Minibinder variants against an (S)-ureidoglycine aminohydrolase cupin domain

The binder covers a face of beta strands and loops where hydrophobic side chains lie among many acidic ones. The target is an (S)-ureidoglycine aminohydrolase cupin domain-containing protein from Gammaproteobacteria, possibly just one domain of it.

Target sequence: MAQNIDSILNFAKLDTAIERYKLDTEKVLMGDPEQELQNHYSSDCEQFHAGVWQGDIGTWKVSYSEHEYCEILAGASKVTDKNGHSITVKTGDRFVIPAGFEGTWEVLDNCRKVYVIFESNAQ

Starting binder, 63 residues: QKSLKEMKKMVRRILFIYKRGGIASGDDPSKEAEKLAEKLIEEFEKKFGVKSITIKEMRKILQ

Computed backbone of the complex, before any changes:
């Protein structure tokens, strides 16, 4: 399909619904964190997604089948791998969590991020 | 048509929640996200006069 200027999505001008939900209790290690999500774009093939996420203080298990670019807009989080090694990410940080990463995500201060997700449909 | 654009927008929302209803989880949606997707499917069916639409049928709407 041909694309034009009207096809370009400016997050600031969209009326994307805010989705709110909690994680399954077996994934939660600490707290009772709620997820808040505005998924501004998904490609028709469902391999590419972009939006904004916010999480409440808590810690939960993560397992990434997708590559995820993250930019932290507010707050801070701590990401820990299965060997117990961690990084702390905070406002202004930009990073990629590659597919296959497993560990935990801890929100240290209500954390808001832009995400871009790629997950191949191919095996 | 305006109705098709609204239909596709709602379909994209449902499909994303159905596939990604747990941040940083690529396997299955959380139970709460799954219930939200089911509720949105019911709303879609009401709004557009569709009965028992499947995920595959929703994907066809995008194409």
């Amino acid at each position: 399909m041909a694309q034009n200027i009207d096809s370009i999505l400016n997050f600031a001008k969209l009326d994307t619904a805010i989705e709110r939900y909690k994680l399954d209790t077996e994934k939660v290690l600490m707290g009772d964190p709620e997820q808040e999500l505005q998924n501004h774009y998904s490609s028709d093939c469902e391999q590419f997604h972009a939006g904004v996420w916010q999480g409440d203080i808590g810690t939960w298990k993560v397992s990434y089948s997708e590559h995820e670019y993250c930019e932290i807009l507010a707050g801070a989080s701590k990401v820990t791998d299965k060997n117990g090694h961690s990084i702390t990410v905070k406002t202004g940080d930009r990073f990629v969590i590659p597919a296959g990463f497993e560990g935990t995500w801890e929100v240290l201060d209500n954390c808001r991020k832009v995400y871009v997700i790629f997950e191949s449909n191919a095996q | 048509q305006k109705s098709l654009k609204e239909m596709k927008k709602m379909v994209r929302r449902i499909l994303f929640i159905y596939k990604r209803g747990g941040i940083a989880s690529g396997d299955d949606p959380s139970k709460e996200a799954e219930k939200l997707a089911e509720k949105l499917i019911e709303e879609f069916e009401k709004k557009f006069g569709v009965k028992s639409i499947t995920i595959k049928e929703m994907r066809k709407i995008l194409q």

The binder's first helix sets Phe16 against target Leu37, Asn39 and His49, while its basic residues pair with target Asp15, Glu19, Asp44, Glu66 and Glu119. The following loop and second helix reach target Tyr21 through Asp24, and the third helix meets target Asp44 and Glu46.

Every structure and outcome here is computed, with no assay behind it. Each variant is built on and compared with the current lead, initially the starting binder. All substitutions are in the binder.

Variant 1. Arg13 to Gln appears detrimental to predicted binding. In the first helix, Arg13 lies against target Ala17 and Glu19 and forms a salt bridge with the latter. Neutral, shorter Gln offers only a hydrogen bond to Glu19, so the missing charge and packing probably explain the decline. The lead stands.

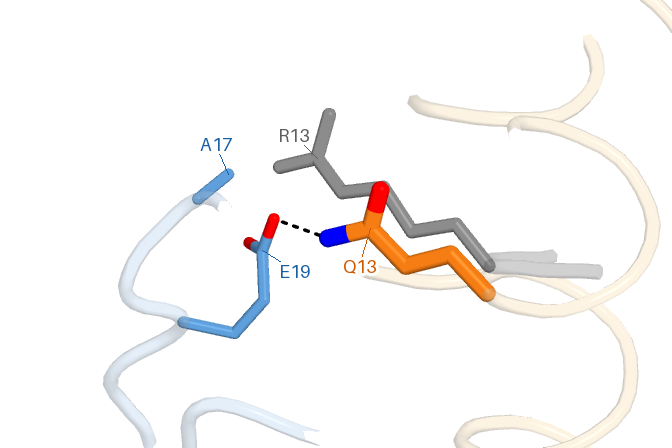
Arg13 to Gln beside target Ala17 and Glu19, with the old side chain gray, the new one orange and target residues blue. Here and below, any dashes link polar atoms that lie close in one sampled model; only those that persist from model to model count as bonds in the text.

Variant 2. Looked at Arg20 to Asn with Arg59 to Gln today. Predicted call: little change in binding. Asn20, in the first helix, gives up salt bridges to target Glu66 and Glu119. Gln59, in the third, stays against target Glu46 with a hydrogen bond replacing its salt bridge. New contacts from binder Ile23 and Ala24 may compensate. Neither substitution is kept.

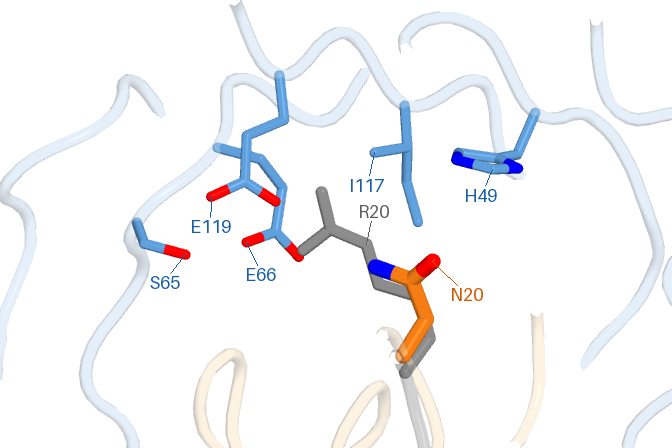
Arg20 to Asn near target His49, Glu66 and Glu119.

Variant 3. If Phe16 to Asn and Ser30 to Ile are introduced, binding is expected to weaken sharply. The model finds no reliable placement for the binder. Small, polar Asn is a poor stand-in for the ring on target Leu37, Asn39 and His49, and Ile lacks the hydroxyl of loop residue Ser30, which hydrogen-bonds to the target Lys22 backbone. Either loss could be responsible.

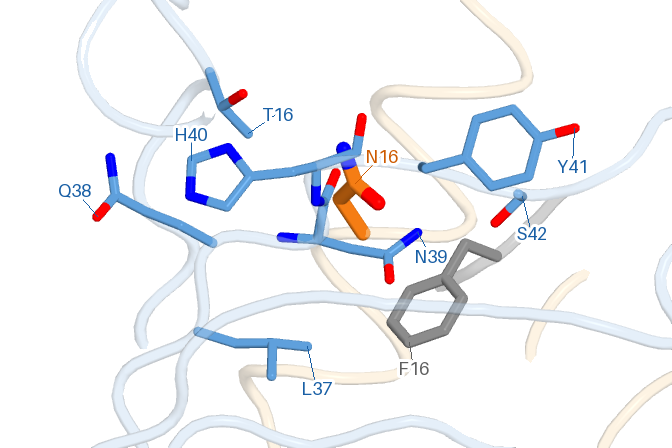
Phe16 to Asn, overlaid on the lead's pose, near target Leu37, Asn39 and Ser42.

Variant 4. Lys19 to Ala with Lys31 to Asn appears highly detrimental to predicted binding, and the docking becomes uncertain. In the lead, Lys19 hydrogen-bonds to the target Glu46 backbone, and the backbone of second-helix Lys31 bonds to target Asp24. Removing two positive charges beside an acidic surface is a plausible cause, though their shares cannot be separated.

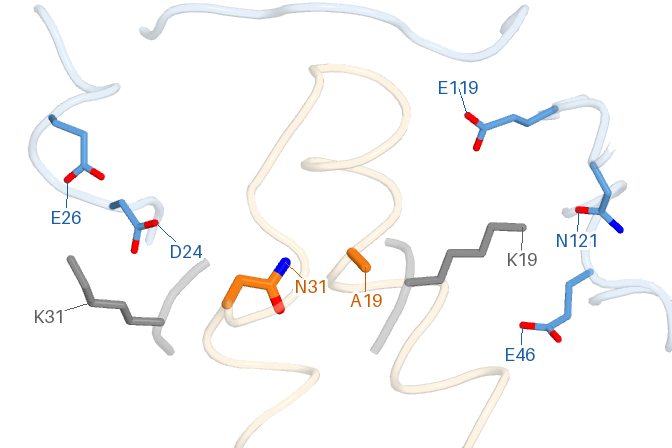
Lys19 to Ala and Lys31 to Asn, overlaid on the lead's pose, with target Asp24, Glu26, Glu46 and Glu119.

Variant 5. Looked at Asp28 to Asn today. Predicted call: essentially no effect on binding. This loop residue only grazes target Lys27 in either form, so its charge probably matters little. Asp28 stays.

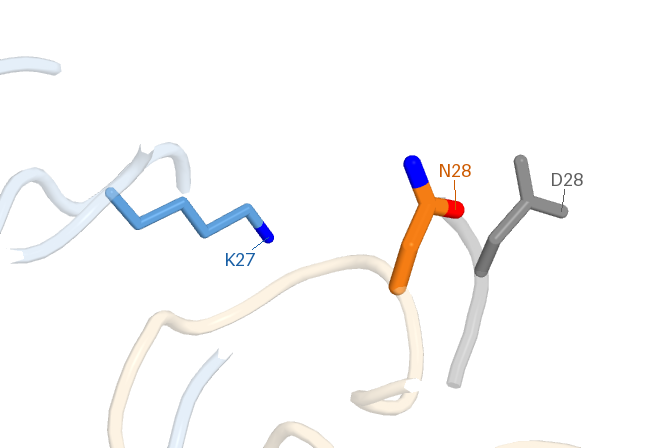
Asp28 to Asn near target Lys27.

Variant 6. If Ala24 to Val is introduced, modelled binding stays about the same. In the loop, Ala24 rests on target Val62 and Tyr64 and shares a backbone hydrogen bond with Ser63. The bulkier Val sits against target Lys113 and Tyr115 instead, apparently an even trade. The lead is unchanged.

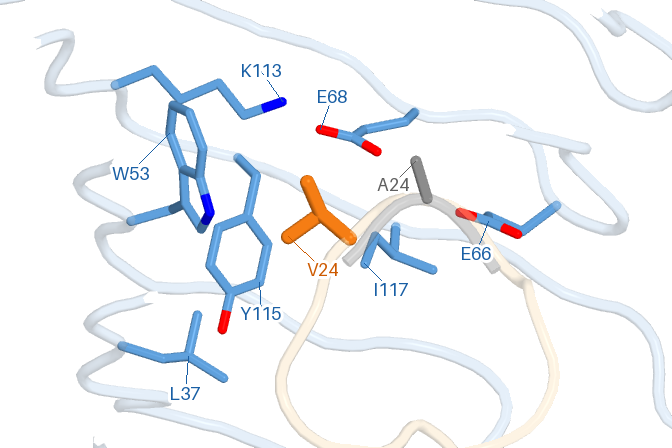
Ala24 to Val with target Trp53, Lys113 and Tyr115.

Variant 7. Arg12 to Phe appears severely detrimental to predicted binding, leaving no dependable model of the complex. Arg12, in the first helix, forms a salt bridge with target Asp44. A bulky, uncharged ring cannot replace that pairing and likely suits this polar spot badly.

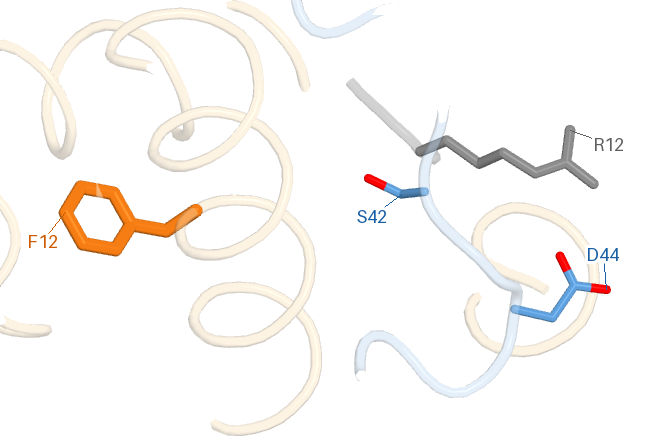
Arg12 to Phe, overlaid on the lead's pose, near target Ser42 and Asp44.

Variant 8. Looked at Arg20 to Phe today. Predicted call: binding is about unchanged. The salt bridges to target Glu66 and Glu119 go, but the ring lies against target His49, Glu66 and Ile117, and binder Phe16 reaches target Tyr115. Packing seems to make up for charge. Arg20 remains for now.

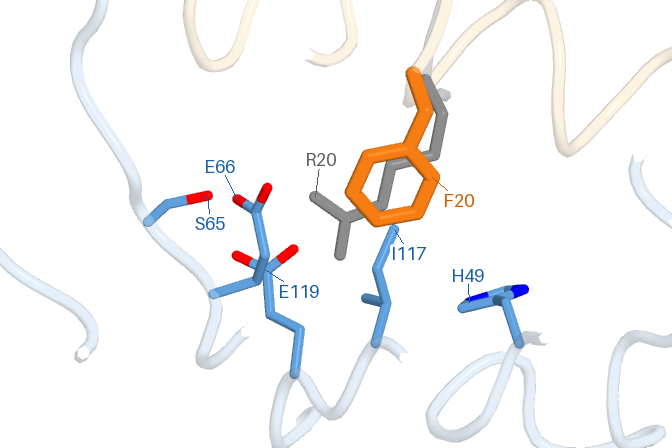
Arg20 to Phe among target His49, Glu66, Ile117 and Glu119.

Variant 9. If Arg12 to Lys is introduced, binding is predicted to improve. Lys keeps the salt bridge to target Asp44, nestles against Ser42 and Asp44, and adds a hydrogen bond to the Ser42 backbone. Its compact charged tip may fit better than the broad guanidinium of Arg. Binder Phe16 also gains target Tyr115, while Lys19 loses its bond to target Glu46. This becomes the current lead.

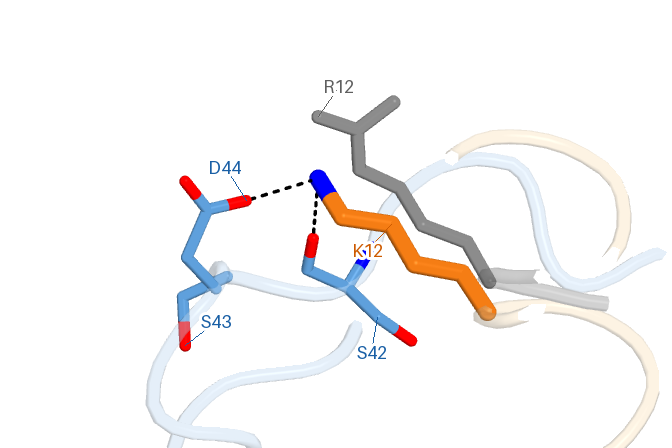
Arg12 to Lys beside target Ser42, Ser43 and Asp44.

Variant 10. Lys12 to Asn appears detrimental to predicted binding. Asn hardly reaches target Ser42 or Asp44, losing both the salt bridge and the backbone hydrogen bond. Polarity alone seems insufficient where Lys supplies length and positive charge, so Lys12 stays.

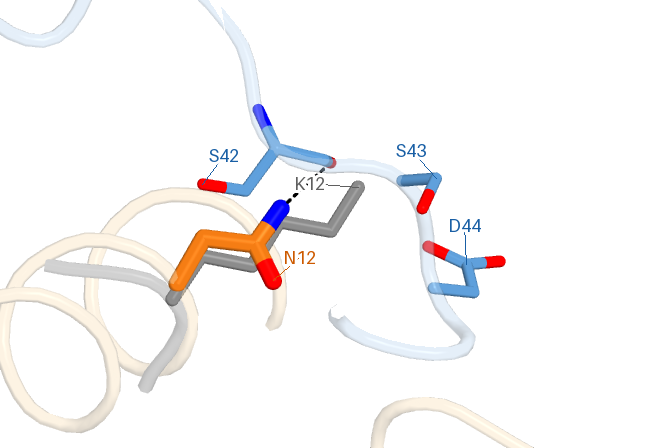
Lys12 to Asn beside target Ser42, Ser43 and Asp44.

Variant 11. Looked at Arg20 to Tyr today. Predicted call: enhances binding. In place of the salt bridges, Tyr covers target His49, Glu66 and Ile117, as Phe does, and also hydrogen-bonds to Glu119. Binder Phe16 picks up target Ile117 too. The hydroxyl may be what lifts Tyr above an even trade, although the Phe variant has a different residue at position 12. The current lead now carries Lys12 and Tyr20.

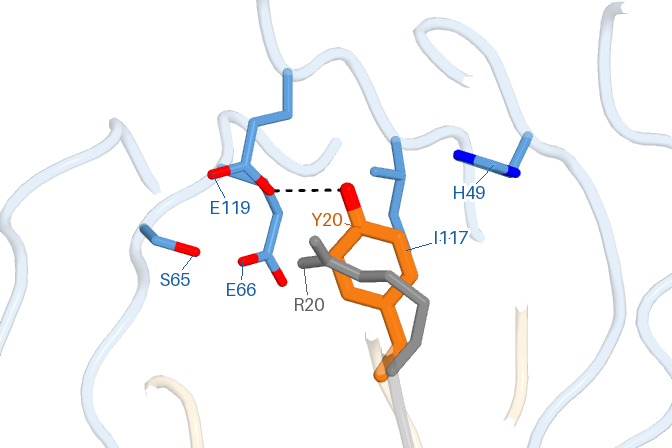
Arg20 to Tyr among target His49, Glu66, Ile117 and Glu119.

Variant 12. If Gly22 to Val and Ile23 to Arg are introduced, computed binding weakens. Both loop positions make only marginal contact in the current lead. Val22 now meets target Leu23 and Arg23 forms salt bridges with target Glu66 and Glu68, while binder Arg13 loses its packing on target Glu19. The added contacts do not explain the decline; replacing a flexible glycine may strain the loop. Both are dropped.

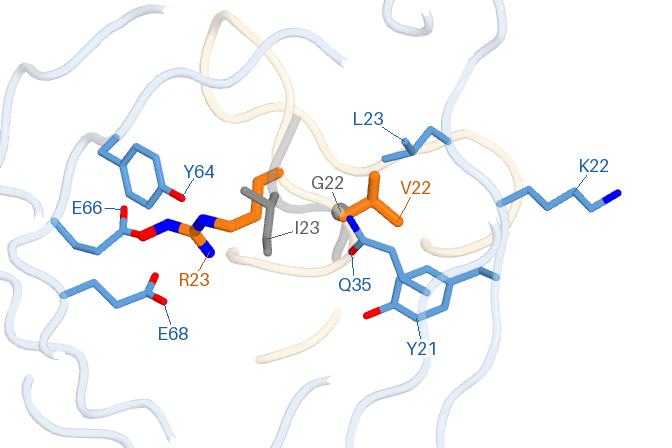
Gly22 to Val and Ile23 to Arg with target Leu23, Glu66 and Glu68.

Variant 13. Arg13 to Tyr appears detrimental to predicted binding. Tyr still touches target Glu19, but a hydrogen bond replaces the salt bridge. Binder Ile17 and Ser30 also lose packing on target Glu19 and Leu23, respectively. Together with the Gln result, this suggests that position 13 needs its charge.

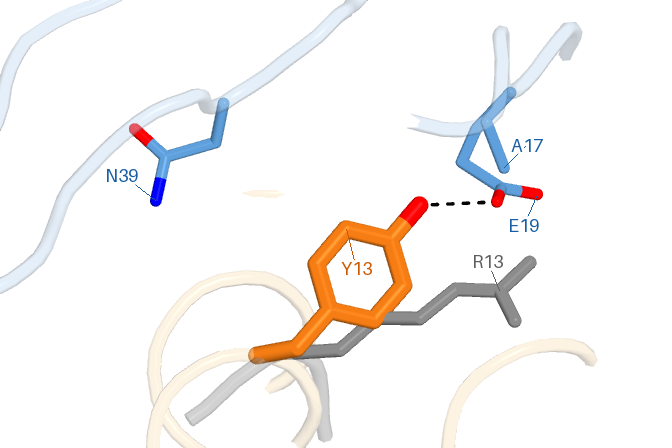
Arg13 to Tyr near target Ala17, Glu19 and Asn39.

Variant 14. Looked at Lys19 to Pro with Ala24 to Gly today. Predicted call: greatly reduces binding. No trustworthy binding mode emerges. In the current lead, Lys19 pairs with target Glu119 and Ala24 touches target Lys27. Pro removes the charge and may distort the first helix, while Gly removes a methyl and loosens the loop. Neither is tested alone.

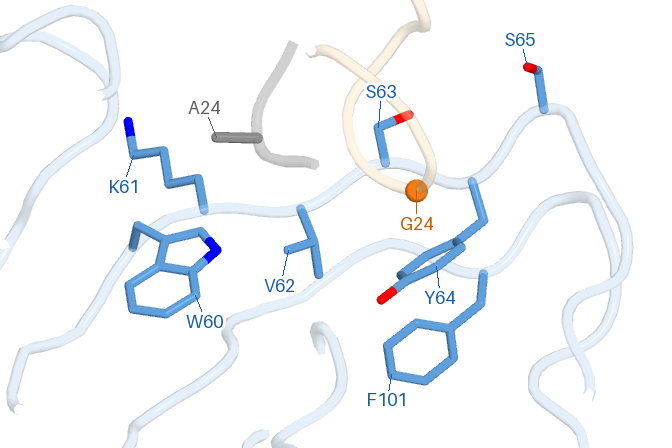
Ala24 to Gly, overlaid on the lead's pose, near target Trp60, Val62 and Tyr64.

Variant 15. If Tyr20 to Glu is introduced, binding is expected to weaken greatly. The ring's contacts and hydrogen bond give way to a carboxylate close to target Glu66 and Glu119, and binder Phe16 loses target Ile117. Charge repulsion is the likely cause, since positive and neutral residues are tolerated here.

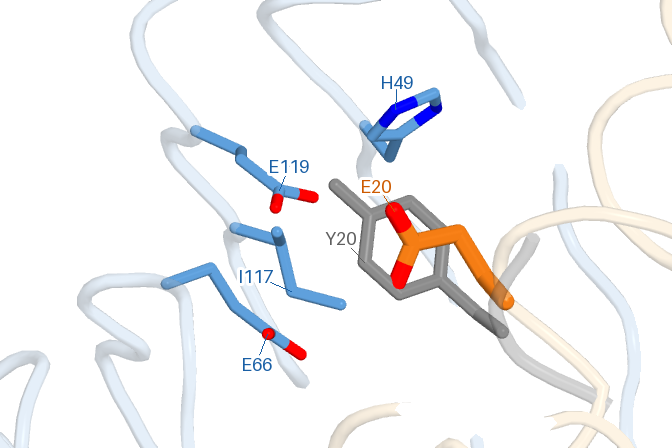
Tyr20 to Glu among target His49, Glu66, Ile117 and Glu119.

Variant 16. Leu15 to Tyr with Leu62 to Tyr appears detrimental to predicted binding. Position 15, in the first helix, goes from brushing target Glu46 to resting against it. Position 62, in the third, largely loses its hold on target Asp44 and Glu46. That loss may outweigh the gain, or two large rings may crowd this edge. Both leucines stay.

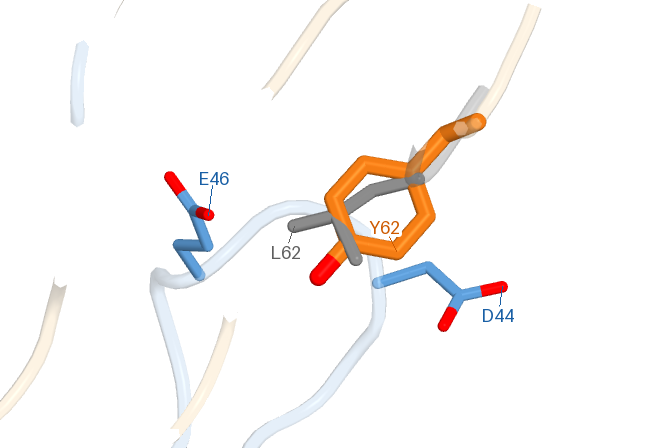
Leu62 to Tyr near target Asp44 and Glu46.

Variant 17. Looked at Ala33 to Pro today. Predicted call: strongly reduces binding. Pro still sits on target Tyr21, but its neighbors rearrange. Binder Ser30 loses target Lys22 and Leu23, and binder Glu32 loses Tyr21, despite new contacts with target Asp24. The rigid ring probably reshapes the start of the second helix, so Ala33 stays.

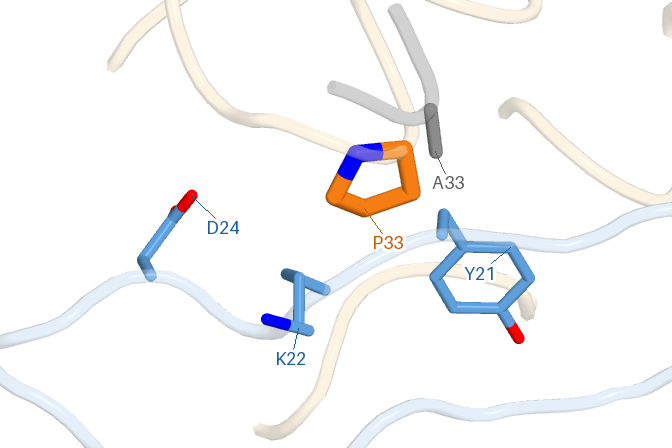
Ala33 to Pro with target Tyr21, Lys22 and Asp24.

Variant 18. If Ile23 to Thr is introduced, predicted binding stays about the same. Ile only skims target Leu23, and Thr only skims target Leu23 and Gln35. This loop side chain seems to contribute little in the current lead, which is retained.

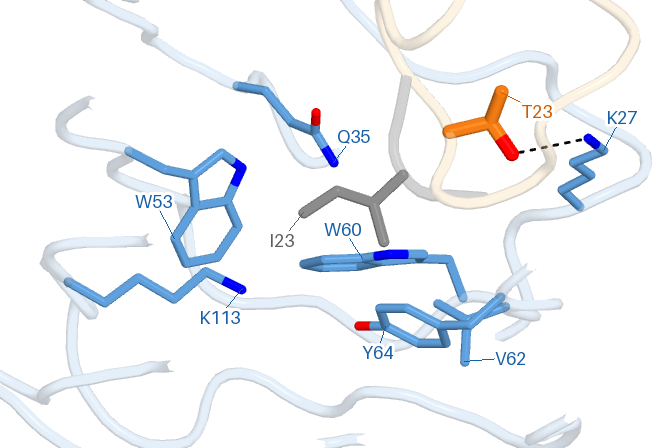
Ile23 to Thr near target Gln35, Trp53 and Trp60.

Variant 19. Ile17 to Leu with Ile23 to Gly appears beneficial to predicted binding. In the first helix, Leu17 keeps the contact with target Glu19 and extends to Tyr21. Gly23 makes only faint contacts, and binder Arg13 loses packing on target Glu19 but keeps the salt bridge. The wider reach of Leu or a freer loop could account for the gain. Both substitutions are kept.

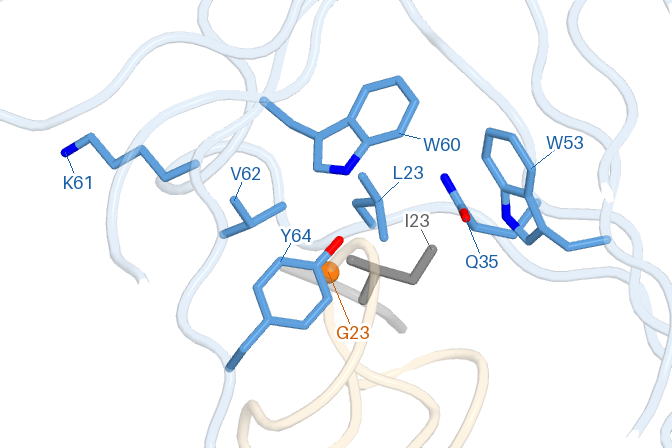
Ile23 to Gly near target Leu23, Gln35, Trp60 and Lys61.

Variant 19 is the best design overall, with a confidently modelled interface and far better predicted binding than the start. It carries Arg12 to Lys, Ile17 to Leu, Arg20 to Tyr and Ile23 to Gly.

Final binder: QKSLKEMKKMVKRILFLYKYGGGASGDDPSKEAEKLAEKLIEEFEKKFGVKSITIKEMRKILQ

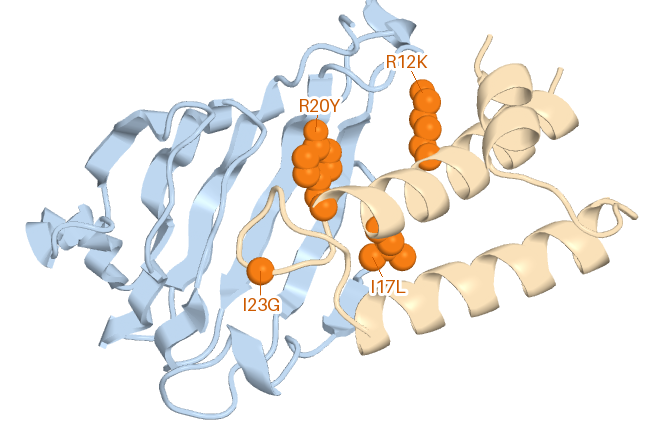
The final complex, with the target pale blue, the binder pale orange and side chains that differ from the start as orange spheres.

For this target, the predictions favor a first helix with an aromatic center and basic flanks. Binder Phe16 covers target Leu37, Asn39, His49, Tyr115 and Ile117, while Tyr20 adds a second ring and a hydroxyl for target Glu119. Positions 12 and 13 prefer long positive side chains, Lys for target Ser42 and Asp44 and Arg for target Glu19. Leu17, paired with Gly23, is favored near target Tyr21. Binder Ser30 through Ala33 hold target Tyr21 through Asp24, and Arg59 and Leu62 cover the edge at target Asp44 and Glu46.

The predictions tolerate modest changes at binder loop positions 23, 24 and 28. They disfavor an acid at 20, neutral residues at 12 or 13, and proline at 33. On the weaker evidence of paired substitutions, they also favor keeping Phe16, Lys19, Ser30 and Lys31, and avoiding added bulk at 15 and 62 or at 22 and 23.